The target was the archaeal large ribosomal subunit protein eL33.

Target sequence: MSEVKVIKGMAGTIMNYRRSRHTQHTRHILIKFDGYNNDKEAAKLIGREVVWETKSGKLLRGKIVATHGRKGVVRAIFNKGLPGEALGTKLKIWK

Starting antibody Fv, numbered sequentially along each chain: VH: QVQLVQSGAEVKKPGASVKVSCKASGYTSTNHAIHWVRQAPGQGLEWIGYIIGLTGQTYYNQKFKNRVTMTRDTSTSTAYMELSRLRSEDTAVYYCARYIHSSGSGDTLEVIWGQGTTLTVSS VL: DIQMTQSPSSLSASVGDRVTITCKASQSIISEGDNQLNWYQQKPGKAPKLLIYAASKLASGVPSRFSGSGSGTDFTLTISPVQAEDFATYYCQQLYLDPSTFGAGTKLELK

Backbone model:
Amino acid sequence: MSEVKVIKGMAGTIMNYRRSRHTQHTRHILIKFDGYNNDKEAAKLIGREVVWETKSGKLLRGKIVATHGRKGVVRAIFNKGLPGEALGTKLKIWK
Amino acid sequence: QVQLVQSGAEVKKPGASVKVSCKASGYTSTNHAIHWVRQAPGQGLEWIGYIIGLTGQTYYNQKFKNRVTMTRDTSTSTAYMELSRLRSEDTAVYYCARYIHSSGSGDTLEVIWGQGTTLTVSS
Amino acid sequence: DIQMTQSPSSLSASVGDRVTITCKASQSIISEGDNQLNWYQQKPGKAPKLLIYAASKLASGVPSRFSGSGSGTDFTLTISPVQAEDFATYYCQQLYLDPSTFGAGTKLELK
């Protein structure tokens, strides 16, 4: 299996975030990056910084901390909770 | 001292298309969202949509979804809005607006507006 | 869609007066404790200018005679005292849900 290269600016899609209550303003975000289709490949993303931009131009930053499941999804922890409109949108690897 | 400079006035016939540009000048980040807003003569402001600077992802007012396309070129710090299948009621001044959020010692917001681009649609 | 109902549609004032303009949202526009409401001033032939953001925060370079108040659905812009340069049209905007929406505007005229 060929190794997928992690690069700055790589886009990921916010899959879900949930917990514990019915709130959608959570700091714990599930992300899928194209080409990372199993947990072994996804583990290579741990430690990378990600950034998401609001419609008002604010940059929210997070860090990938763990894999989630076996299909390449990762979990990131953001400095602030993302709004509900973030679901299904894209973010980028910053460093 | 960021400025947004828009392309010049346009006169179009019904059924045509227009593409308006919005260039950021001065020192600026290319990662800020750009909103497009229009104002028909004697009327209020109407939001068209926005494009996310970081990702290029777009969100359109449903009224324009099938007729509007927003793009940007990060290398030239320029955003574009294209409106197709023009009608006379599309006659308006079209503005771009950059929302700049600073998270320093306190969250602050600046909104930088372009000068406006007049579009006239008439037969 | 969130409807923004602005009143009055116009009013007349003299220099030195206190004026109040209201804006009502059809639903609450609070996100993470912040009201997602902006106020703009627009003079004929010019682009809008941000006056107030987050319902009550004064934008950079805006005189303190402008103030904003309210929360949830009911918002107020106050100008006190009115100056000669304040005769313009004022708009509120919610940036809480897409599509973003503006009030219909309030024209402030010299009496």
């Amino acid at each position: 299996m060929s190794e997928v290269k992690v690069i700055k600016g790589m886009a990921g899609t916010i899959m879900n975030y949930r917990r514990s209550r019915h709130t959608q303003h959570t700091r714990h975000i599930l992300i899928k990056f194209d080409g990372y289709n199993n947990d072994k490949e996804a583990a290579k993303l741990i430690g990378r910084e990600v950034v998401w931009e609001t419609k008002s131009g604010k940059l929210l930053r997070g860090k990938i901390v763990a894999t989630h499941g076996r299909k390449g999804v990762v979990r990131a922890i953001f400095n602030k909770g993302l709004p509900g409109e973030a679901l299904g949108t894209k973010l980028k690897i910053w460093k | 001292q960021v400025q947004l400079v828009q392309s010049g006035a346009e006169v179009k016939k019904p059924g045509a298309s227009v593409k308006v540009s919005c260039k950021a000048s001065g020192y600026t980040s290319t990662n800020h969202a750009i909103h497009w807003v229009r104002q028909a003569p004697g009327q209020g402001l109407e939001w068209i949509g926005y494009i996310i600077g970081l990702t290029g992802q777009t969100y359109y007012n449903q009224k324009f979804k099938n007729r509007v396309t927003m793009t940007r070129d990060t290398s030239t710090s320029t955003a574009y809005m294209e409106l197709s299948r023009l009608r006379s009621e599309d006659t308006a001044v079209y503005y771009c607006a950059r929302y700049i959020h600073s998270s320093g010692s306190g969250d602050t917001l600046e909104v930088i507006w372009g000068q406006g681009t007049t579009l006239t649609v008439s037969s | 869609d969130i409807q923004m109902t602005q009143s009055p549609s116009s009013l007349s004032a003299s220099v030195g007066d206190r004026v109040t303009i209201t804006c009502k949202a059809s639903q609450s526009i609070i996100s993470e404790g912040d009201n997602q409401l902006n106020w703009y001033q627009q003079k004929p032939g010019k682009a809008p200018k941000l006056l107030i953001y987050a319902a009550s925060k004064l934008a950079s370079g805006v005189p303190s005679r402008f103030s904003g108040s309210g929360s949830g659905t009911d918002f107020t812009l106050t100008i006190s005292p009115v100056q000669a340069e304040d005769f313009a049209t004022y708009y509120c905007q919610q940036l809480y849900l897409d599509p973003s929406t503006f009030g219909a505007g309030t024209k402030l005229e010299l009496k």

All structures and outcomes below were computed, and none was tested by experiment.

## Variant 1: heavy I100S

Heavy Ile100, in CDR-H3, only grazed target Ser56 before it was replaced by serine. Versus the starting design, the I100S variant was predicted to be the stronger binder, and it became the incumbent.

Heavy Ser100 formed a backbone-to-backbone hydrogen bond with target Ser56, and heavy His101 gained packing and a hydrogen bond there too. Heavy Ala33 lost its backbone hydrogen bond to target Glu53. The smaller, unbranched side chain probably let CDR-H3 settle closer to the target loop.

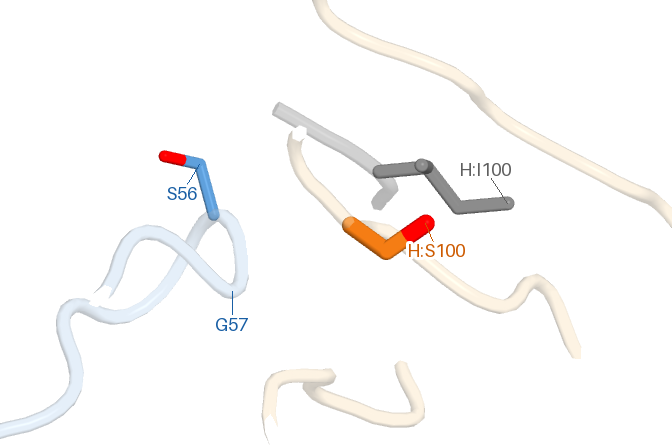
Heavy I100S, with the old side chain in gray, the new one in orange, and target Ser56 and Gly57 in blue. Throughout, dashed lines are the polar contacts of just the one model drawn; the discussion ignores those that don't recur across predictions.

## Variant 2: heavy D107E

This substitution lengthened heavy Asp107 of CDR-H3, which lay against target Lys58 and formed a salt bridge with it. In the prediction, the D107E variant engaged the target about as strongly as the incumbent did, so aspartate stayed.

Glutamate hardly met target Lys58, and the hydrogen bond from heavy His101 shifted to the backbone of target Ser56. The lost salt bridge may have been worth little, as is common where water competes for the charges.

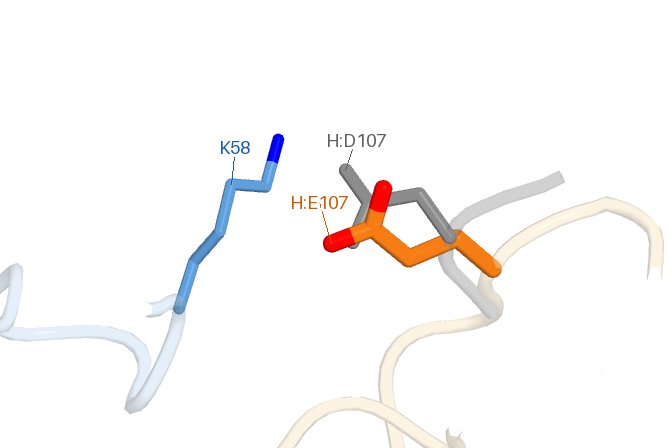
Heavy D107E beside target Lys58.

## Variant 3: heavy L54A

Alanine replaced heavy Leu54 of CDR-H2, which rested on target Val51, Glu53 and Lys92 and made backbone hydrogen bonds to Glu53 and Lys92. Benchmarked against the incumbent, the L54A variant ranked far lower for predicted binding and was dropped.

No reliable pose emerged to show new contacts. Leucine can cover valine and the hydrocarbon stems of glutamate and lysine, and a methyl group was probably too short to do so on these target strands.

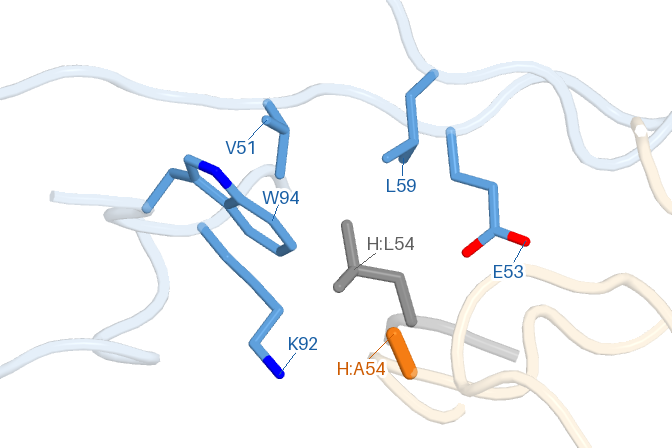
Heavy L54A among target Val51, Glu53, Leu59, Lys92 and Trp94.

## Variant 4: heavy I52W

Heavy Ile52, also in CDR-H2, leaned on target Glu53 and was changed to tryptophan. Versus the incumbent, the I52W variant was predicted to be a much weaker binder, and isoleucine was retained.

The complex could not be modelled with confidence. The large, rigid indole may have found too little room between CDR-H2 and the target.

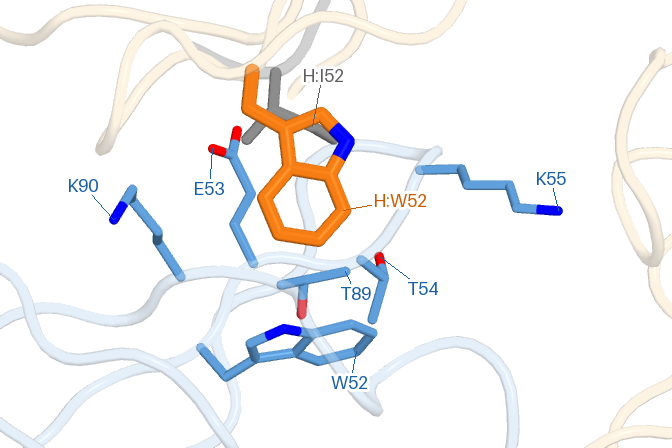
Heavy I52W with nearby target residues, including Glu53, Lys55 and Lys90.

## Variant 5: heavy G53A

A methyl group was added at heavy Gly53, a CDR-H2 residue in faint contact with target Glu53. As modelled, the G53A variant engaged the target about as strongly as the incumbent did, and it was not carried forward.

Alanine touched target Glu53 just as faintly, while heavy Leu54 lost its packing against target Val51. The methyl apparently fitted but found nothing useful to do.

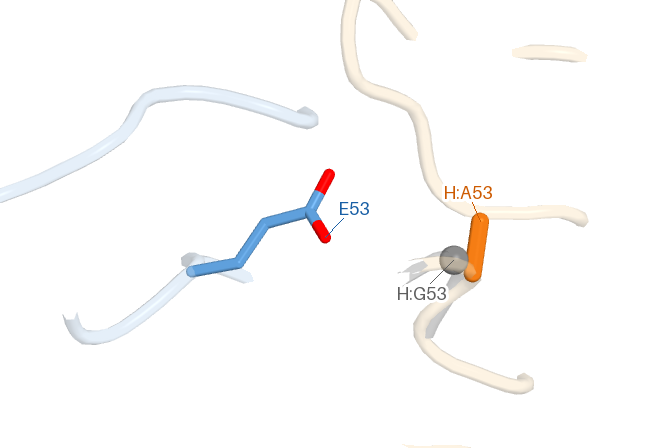
Heavy G53A next to target Glu53.

## Variant 6: heavy I52G

This substitution removed the side chain of heavy Ile52, which lay against target Glu53. Benchmarked against the incumbent, the I52G variant ranked about equally for predicted binding, and the incumbent stood.

Glycine only brushed target Glu53. Heavy Leu54 gained packing with target Trp52, and heavy His101 with target Gly57. Meanwhile heavy Asn31 and Ala33 lost packing with target Leu59 and Lys55, respectively, and heavy His32 lost its backbone hydrogen bond to target Glu53. These shifts may have cancelled out. Taken with I52W, the result suggested that this position tolerated a loss of bulk better than a gain.

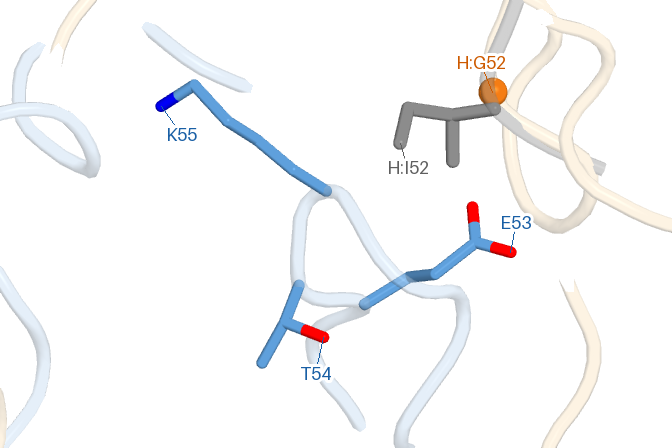
Heavy I52G with target Glu53, Thr54 and Lys55.

## Variant 7: light D98Y

Tyrosine replaced light Asp98 of CDR-L3, the salt-bridge partner of target Lys55. Versus the incumbent, the D98Y variant was predicted to be by far the weaker binder and was set aside.

There was no trustworthy pose to inspect. Tyrosine could not balance the lysine's positive charge, and its ring may also have crowded the site.

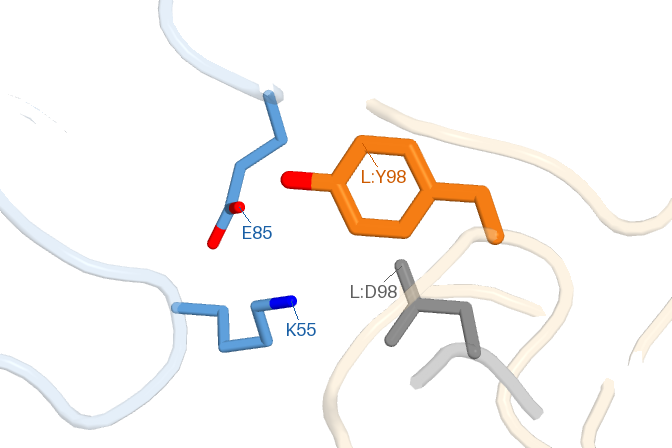
Light D98Y near target Lys55 and Glu85.

## Variant 8: heavy N31S

Heavy Asn31 of CDR-H1, which sat against target Leu59, was shortened to serine. In the prediction, the N31S variant engaged the target more strongly than the incumbent did, and the substitution joined heavy I100S.

Serine kept the contact with target Leu59, added packing against target Glu53 and hydrogen-bonded to the backbone of target Gly57. Its short reach probably placed the hydroxyl at a suitable distance from that loop's main chain.

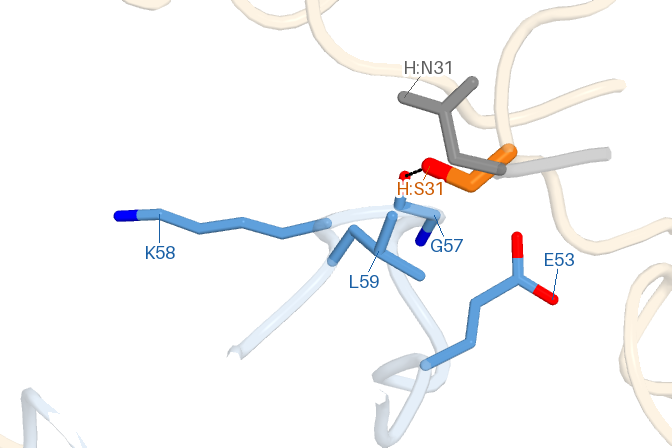
Heavy N31S with target Glu53, Gly57, Lys58 and Leu59.

## Variant 9: heavy S100I

Heavy Ser100, whose backbone was hydrogen-bonded to that of target Ser56, was returned to isoleucine. Benchmarked against the incumbent, the S100I variant ranked lower for predicted binding, so serine stayed.

Isoleucine made no consistent target contact. Heavy Ala33 regained its backbone hydrogen bond to target Glu53, but heavy Ser31 lost its packing there and its bond to target Gly57. Position 100 thus seemed to affect how CDR-H1 sat as well.

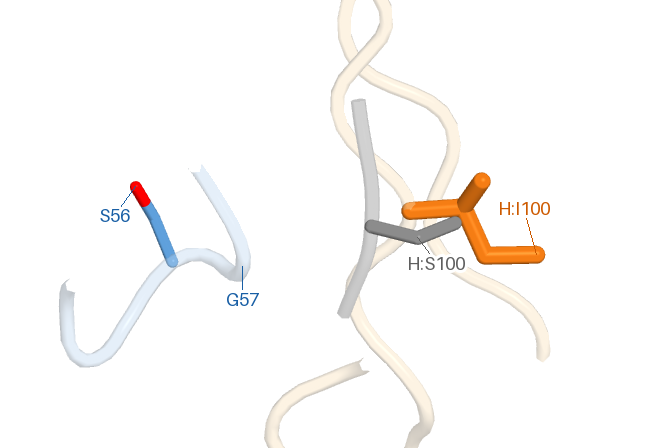
Heavy S100I beside target Ser56 and Gly57.

## Variant 10: light L97P

Proline replaced light Leu97, a CDR-L3 residue that scarcely reached target Lys55. Versus the incumbent, the L97P variant was predicted to be the stronger binder, and it was carried forward with both heavy-chain serines.

Proline itself only skimmed target Lys55 and Glu85. New packing appeared elsewhere: heavy Ile52 with target Lys55, light Glu32 with target Pro83, and light Tyr96 with target Glu85. Because proline restricts the backbone, it may have held CDR-L3 in a shape that seated the surrounding residues better.

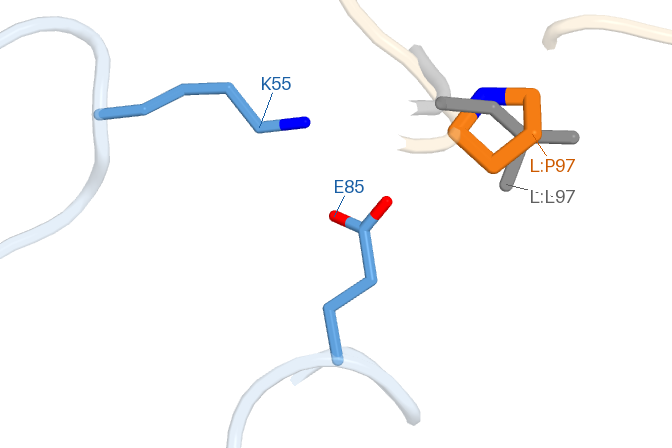
Light L97P with target Lys55 and Glu85.

## Variant 11: heavy S100I

With light Pro97 now present, isoleucine again replaced heavy Ser100, which still shared a main-chain hydrogen bond with target Ser56. As modelled, this variant engaged the target less strongly than the incumbent did and was not kept.

Isoleucine made only glancing contact with target Ser56, heavy His101 lost its packing there, and heavy Ser31 again lost its bond to target Gly57. Serine was therefore favored in every background tried, probably because it allowed the backbones to approach closely.

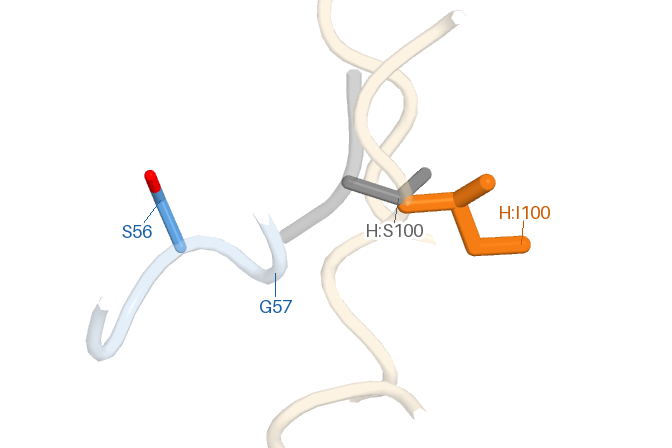
Heavy S100I with target Ser56 and Gly57.

## Variant 12: heavy H101S

Heavy His101 of CDR-H3, which hydrogen-bonded to target Ser56 and lay against both Ser56 and Lys58, became serine. Benchmarked against the incumbent, the H101S variant ranked about equally for predicted binding, and histidine remained.

Serine had only marginal contact with target Ser56, Gly57 and Lys58, and nothing was gained elsewhere. The contacts did not explain the tie, though it suggested that the imidazole contributed little on balance.

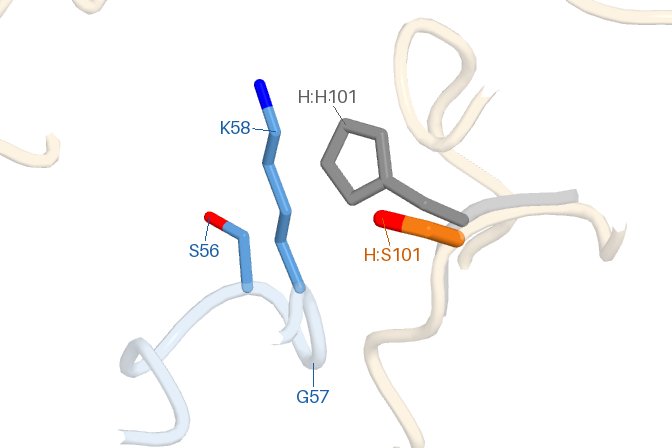
Heavy H101S alongside target Ser56, Gly57 and Lys58.

## Variant 13: light Y96K

Lysine replaced light Tyr96 of CDR-L3, which rested on target Glu85. Versus the incumbent, the Y96K variant was predicted to be the weaker binder and was dropped.

The new lysine made a backbone hydrogen bond to target Lys55 but no salt bridge with target Glu85. Light Glu32 lost its packing with target Pro83, and light Asp98 lost both its backbone hydrogen bond and its close like-charge approach to target Glu85. The aromatic ring had probably helped seat the light chain on this loop, a benefit that outweighed any repulsion between the acids.

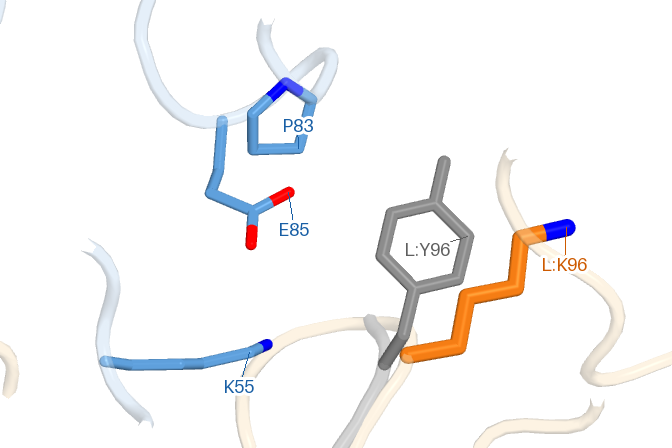
Light Y96K with target Lys55, Pro83 and Glu85.

## Variant 14: heavy T55E

Heavy Thr55 of CDR-H2, nestled against target Lys90 and Lys92, was changed to glutamate. In the prediction, the T55E variant engaged the target far less strongly than the incumbent did, so threonine stayed.

No dependable pose was obtained. An acid beside lysines might look attractive, but the site may have needed threonine's compact shape, leaving a longer, charged side chain poorly placed to pair with either.

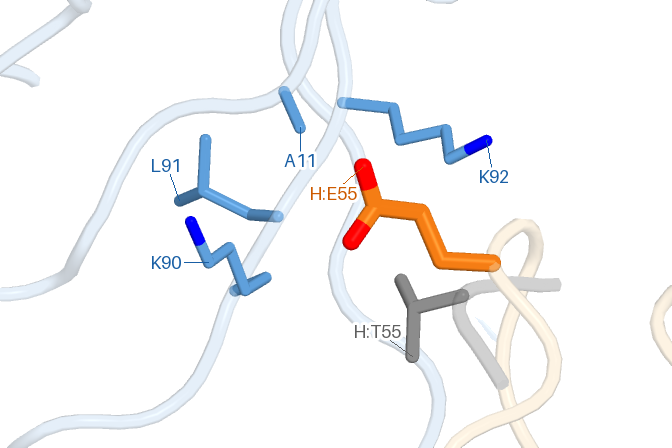
Heavy T55E near target Ala11, Lys90, Leu91 and Lys92.

## Variant 15: light D98F

Phenylalanine replaced light Asp98, which formed a salt bridge with target Lys55. The aspartate also packed against target Glu85 and made a backbone hydrogen bond to it, despite their like charges. Benchmarked against the incumbent, the D98F variant ranked far lower for predicted binding and was rejected.

The ring lay against target Lys55 and Glu85, and light Gln36 gained a hydrogen bond to that lysine. However, the lysine lost its salt bridge, its packing with heavy Ile52 and its backbone hydrogen bond with light Leu95. Together with D98Y, this pointed to a need for negative charge, although both substitutions also added bulk.

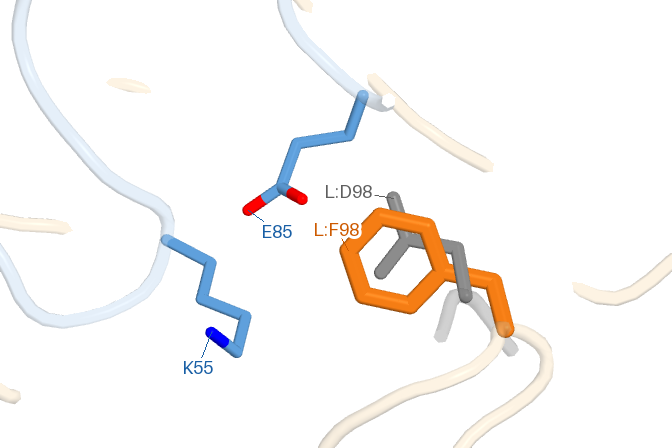
Light D98F beside target Lys55 and Glu85.

## The final design

The best design was variant 10, carrying heavy N31S + heavy I100S + light L97P. It ranked far above the start for predicted binding, and its interface was modelled with moderate confidence.

Final sequence: VH: QVQLVQSGAEVKKPGASVKVSCKASGYTSTSHAIHWVRQAPGQGLEWIGYIIGLTGQTYYNQKFKNRVTMTRDTSTSTAYMELSRLRSEDTAVYYCARYSHSSGSGDTLEVIWGQGTTLTVSS VL: DIQMTQSPSSLSASVGDRVTITCKASQSIISEGDNQLNWYQQKPGKAPKLLIYAASKLASGVPSRFSGSGSGTDFTLTISPVQAEDFATYYCQQLYPDPSTFGAGTKLELK

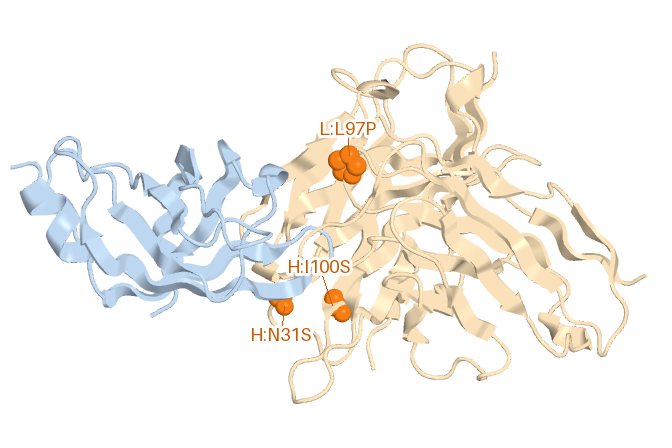
The whole final complex, with the target in pale blue, the binder in pale orange and the side chains that differ from the start as orange spheres.

## What the predictions favored

Along the target loop from Lys55 to Ser56 and the adjoining Gly57, the predictions favored small serines at heavy 31 and 100, which allowed hydrogen bonds to the target backbone. In CDR-L3 they favored aspartate at light 98 to pair with target Lys55, proline at light 97, probably for loop shape, and tyrosine at light 96 against target Glu85. On the strands bearing target Glu53, Lys90 and Lys92, they favored a hydrophobic leucine at heavy 54 and a compact, neutral threonine at heavy 55.

Heavy I52G, G53A, H101S and D107E each made little difference, so a visible contact was not always an important one. The changes to avoid were aromatic rings at light 98, lysine at light 96, tryptophan at heavy 52, alanine at heavy 54, glutamate at heavy 55 and isoleucine at heavy 100.